Scientist: What is the target?

Colleague: The bacterial TrpR-like protein YerC/YecD, or possibly one domain of it. The site is a largely hydrophobic patch of helices and loops near its C-terminus, bordered by glutamates.

Scientist: The target sequence is MSKSNKKLKKDEVGKLFYKLCLAISKIKKPEETANFLSDLLSAKEVEMISKRLKIAEMLLEGFSYEEIKEELGAGSGTIARVQEWLNISGEGYRRAVEITKGKDSSKDDVYLENNFSVMKKKYPMYHWPEIVLENIIKNSNKKQKDEIKRVIAQMDKLEEKTDLYKKLKRMTKYF

The starting minibinder, our first reference, is DIERLKKMIADMKIIMKILKSLIKLMSEGGDDEKTLKFLKKVYEETKELKEELEKALEEEEKQ

How do they meet?

Colleague: Binder helix 1 runs from the target's T162 past L133 toward E147, while helix 2 covers its F116, W128 and V132. Every structure and outcome here is a model's prediction, with nothing measured in a lab.

Scientist: What happens with D11E, I14E and S21K in the binder?

Colleague: The mutant comes out far behind in the prediction, with no reliable pose. In the reference, D11 and S21 hydrogen-bond to target T162 and E147, and I14 rests against target M155 and Y165. Charge in that hydrophobic spot could be costly, but the substitutions can't be separated.

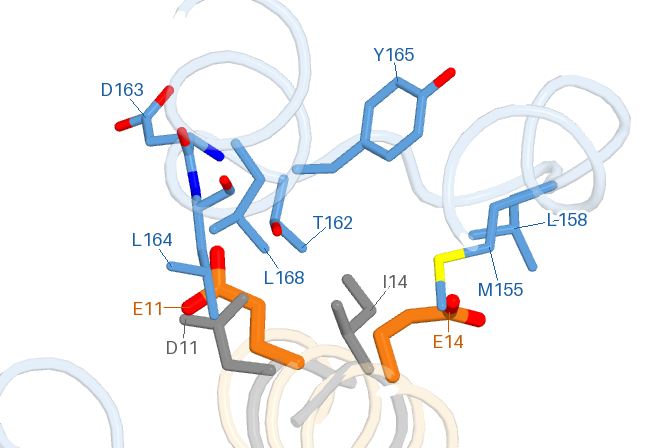
D11E and I14E on the reference pose near target M155, T162 and Y165, with old side chains gray, new ones orange and target residues blue. In every panel, a dashed line is a polar contact in that particular model; the text counts only contacts that most of the models share.

Scientist: And A10Y with L22V?

Colleague: They are predicted to weaken binding greatly. Y10 leans on target T162, which alanine only grazed, but the shorter V22 keeps target I148 and loses Q144. Binder I14 and F38 also lose contacts, so the cost may be spread out.

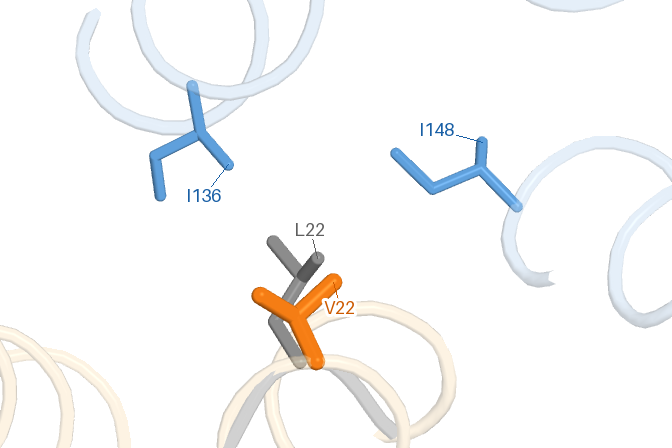
L22V beside target I136 and I148.

Scientist: How about I15Y and S21N?

Colleague: The calculation strongly disfavors them, and the pose is uncertain. I15 sits among target P129, E130, L133 and L164, where tyrosine may be too bulky, though replacing S21 could matter too.

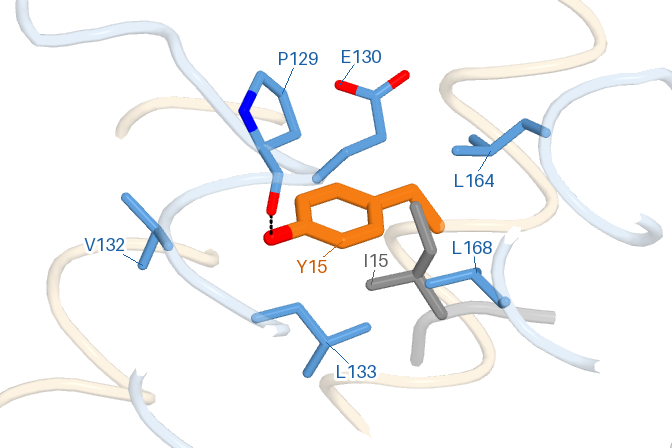
I15Y among target P129, E130, L133 and L164.

Scientist: What do D11Q and K41R do?

Colleague: The prediction is essentially unchanged. Q11 stays against target T162 and L164 without the hydrogen bond, and R41 touches target F116 as lysine did. That hydrogen bond appears dispensable here.

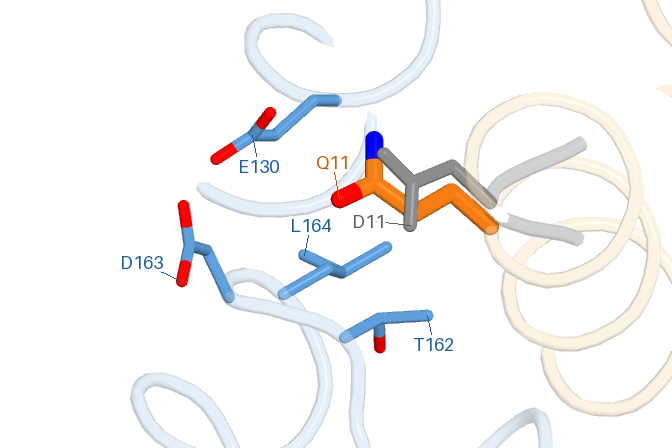
D11Q near target E130, T162 and L164.

Scientist: Next, E45R with E52L?

Colleague: That pair is computed to be unfavorable. R45 keeps target F116 but loses glutamate's contact with target W128 and its salt bridge to target K120. L52 makes no lasting contact, and the pose moves, which blurs the cause.

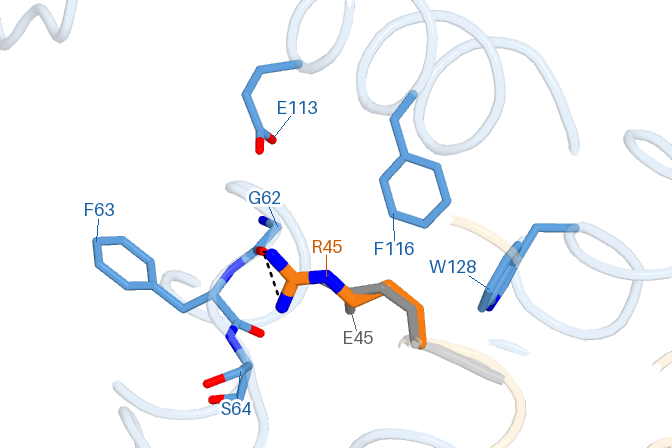
E45R near target E113, F116 and W128.

Scientist: What about A10I with E45G?

Colleague: This mutant comes out ahead in the prediction and becomes the reference. I10 settles against target E160 and T162, which alanine hardly reached. G45 only brushes target F116 and W128, and the salt bridge is gone, so it evidently isn't essential. Either substitution could supply the gain.

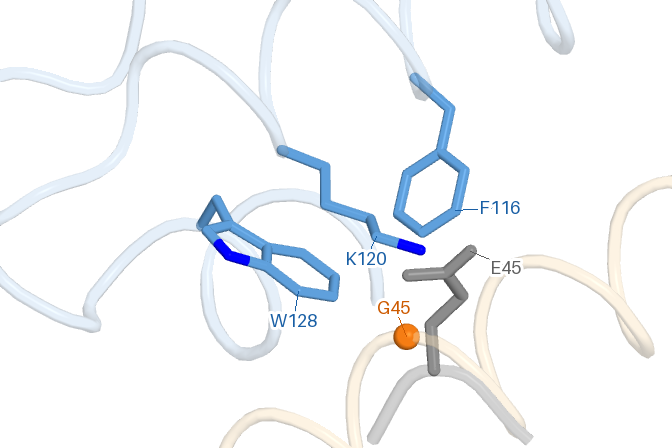
E45G beside target F116, K120 and W128.

Scientist: And I15Y, I18F and S21D?

Colleague: Binding is predicted to weaken sharply, and no dependable pose emerges. I18 normally fits among target L133, I148 and I152. Rings at 15 and 18 may crowd the interface, while D21 would bring negative charge toward target E147.

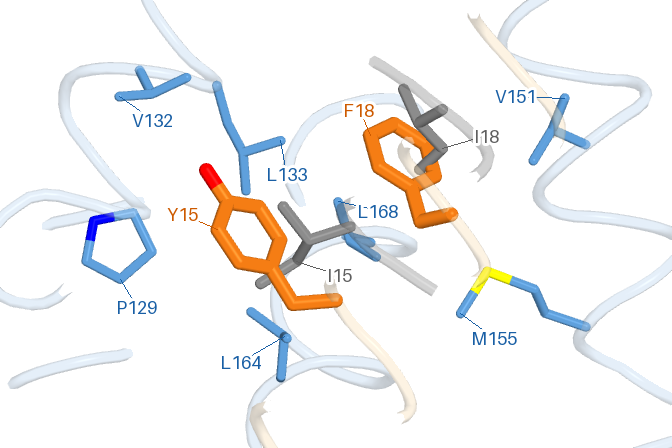
I15Y and I18F near target P129, L133, V151 and L164.

Scientist: How do E44Y and L49V fare?

Colleague: They come out level in the prediction, so neither is kept. V49 retains leucine's contacts with target Y126, W128 and P129 and adds M125, suggesting a smaller hydrophobe suffices. Position 44 stays off the target.

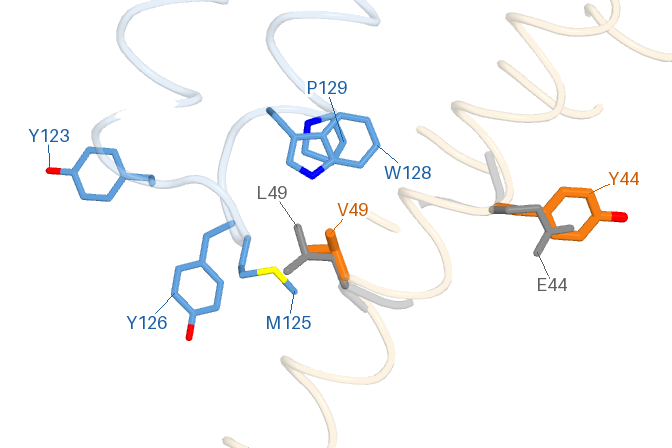
L49V and E44Y, with target M125, Y126, W128 and P129.

Scientist: What about F38L with E48D?

Colleague: The calculation shows no real preference. Yet L38 gives up phenylalanine's contacts with target L112, E113, V132 and I136, D48 no longer grazes target K120, and the pose shifts. The contacts don't explain why this costs so little.

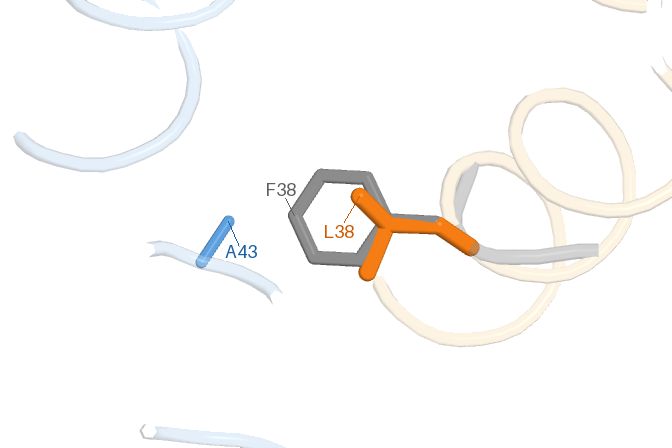
F38L, with target A43 drawn.

Scientist: And I18V, L19F and E48D?

Colleague: They are computed to be neutral. V18 keeps target L133 and I148 but loses I152, and D48 makes no steady contact. F19 reaches target V132, L133 and I136, while binder F38 and L39 lose I136. Gains and losses may cancel.

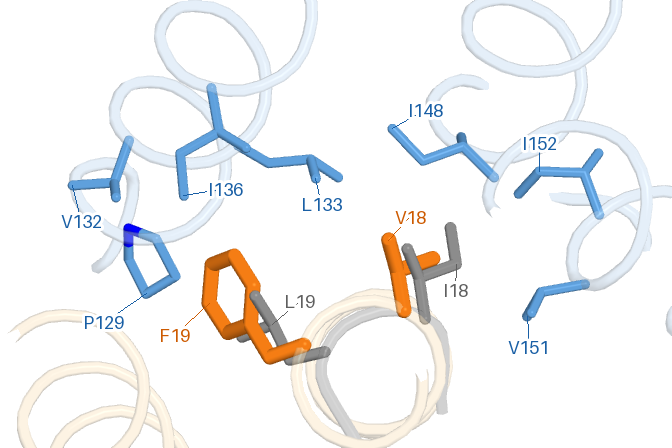
I18V and L19F among target V132, L133, I136 and I148.

Scientist: What comes of M12K, K41Q and E44Y?

Colleague: They are predicted to strengthen binding, and all carry into the new reference. K12 keeps methionine's contact with target P129, adding a salt bridge to target E130 and a hydrogen bond to the backbone of target Y126. Q41 loses lysine's contacts with target E113 and F116, salt bridge included, and Y44 stays clear. K12 is the plausible source, though it isn't isolated.

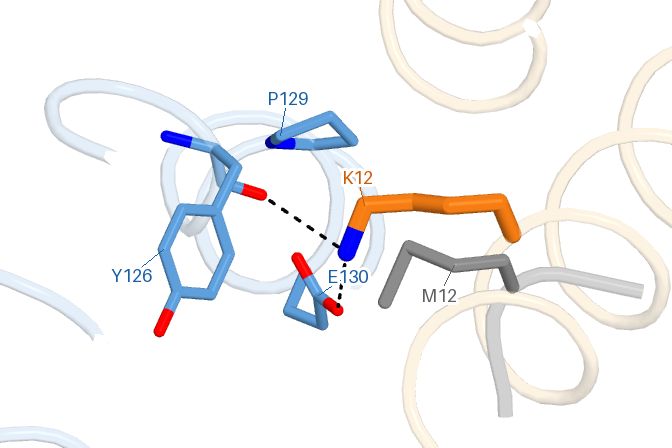
M12K beside target Y126, P129 and E130.

Scientist: How about L19F with S21D?

Colleague: The pair is computed to be highly unfavorable. F19 again spreads from target L133 to V132 and I136. D21 loses serine's hydrogen bond to target E147 and touches target V151 instead. Since an earlier mutant tolerated L19F, I suspect the aspartate, perhaps through repulsion from E147.

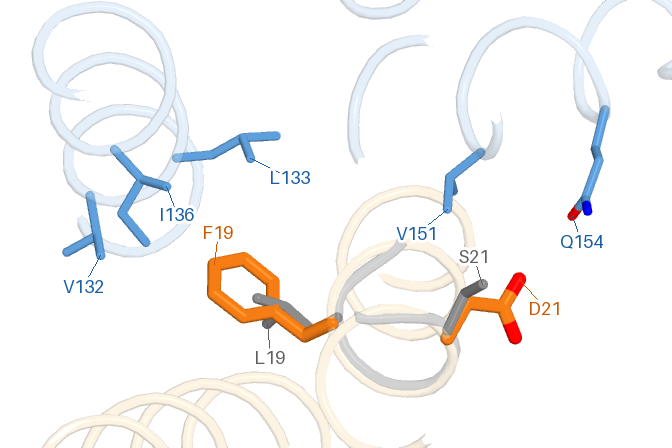
L19F and S21D near target V132, L133, I136 and V151.

Scientist: And K17P, I18L and A56V?

Colleague: This mutant falls behind in the prediction. P17 keeps target M155 but loses V151, L18 trades target L133 for V151, and V56 is away from the interface. Proline lacks a backbone amide hydrogen and may strain helix 1.

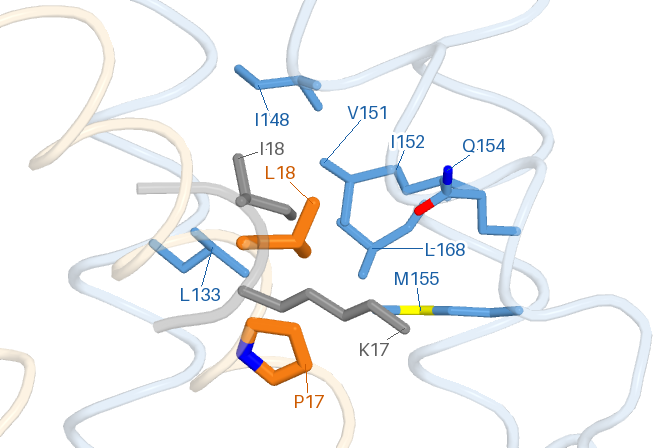
K17P and I18L near target L133, I148, V151 and M155.

Scientist: What do D11L and I15A give?

Colleague: A large predicted weakening of binding. L11 removes a negative charge near target E130 but loses the hydrogen bond to target T162. A15 scarcely reaches target L133, probably leaving a hollow where isoleucine sat. The pose shifts, and binder K7 loses its salt bridge to target E160.

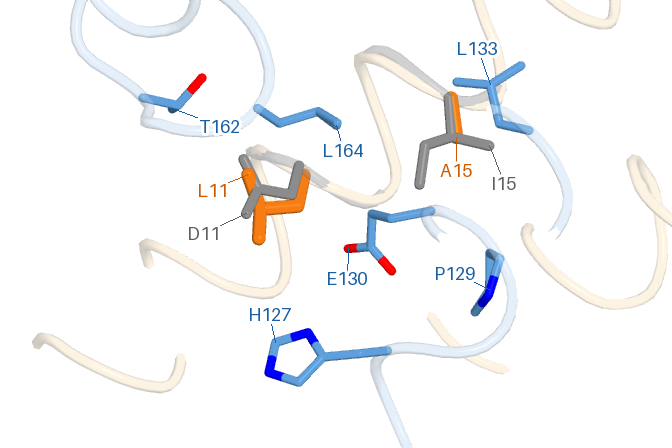
D11L and I15A near target P129, E130, L133 and T162.

Scientist: What about L5F, D11N and T46N?

Colleague: They are heavily disfavored by the calculation. Local contacts don't explain it: N11 still hydrogen-bonds to target T162, N46 still touches target P129, and position 5 stays off the target. The pose moves, however, separating binder K7 from target E160 and binder M8 from target Y126.

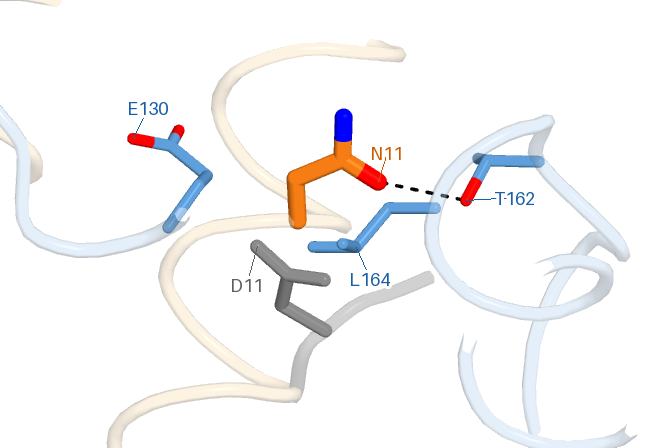
D11N beside target E130, T162 and L164.

Scientist: And L22P with L53A?

Colleague: The mutant lands far behind in the prediction. P22 keeps target Q144 but loses I148, and position 53 has no stable target contact either way. As with valine, position 22 loses reach, and proline may also distort the helix.

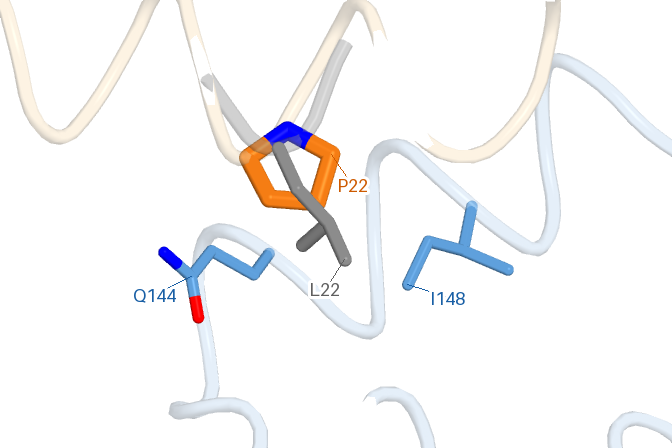
L22P beside target Q144 and I148.

Scientist: Which design is best overall?

Colleague: The one carrying A10I, M12K, K41Q, E44Y and E45G, which comes out ahead of the start with a confidently predicted interface: DIERLKKMIIDKKIIMKILKSLIKLMSEGGDDEKTLKFLKQVYYGTKELKEELEKALEEEEKQ

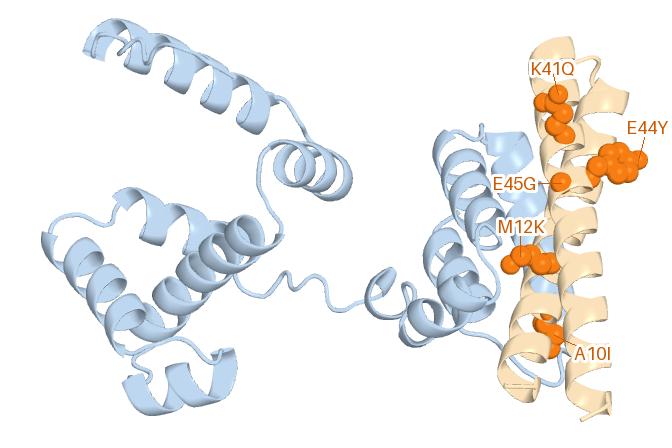
The whole final complex, with the target pale blue, the binder pale orange and side chains that differ from the start as orange spheres.

Scientist: So what does this target want from a binder?

Colleague: The predictions favor an unbroken helix 1 with aliphatic side chains: I14 against target M155 and Y165, I15 against target P129 and L133, I18 against target I148, and L22 spanning target Q144 and I148. Around these, they favor designs with isoleucine at 10 by target T162, lysine at 12 by target E130, and a small hydrogen-bonding serine at 21 by target E147. Helix 2 adds hydrophobic cover and seems more forgiving at 38, 41 and 49.

Disfavored mutants carry proline in helix 1, charge at 14, tyrosine or alanine at 15, a shorter residue at 22, or a replacement for S21. These substitutions always come with others, so each individual preference remains an inference.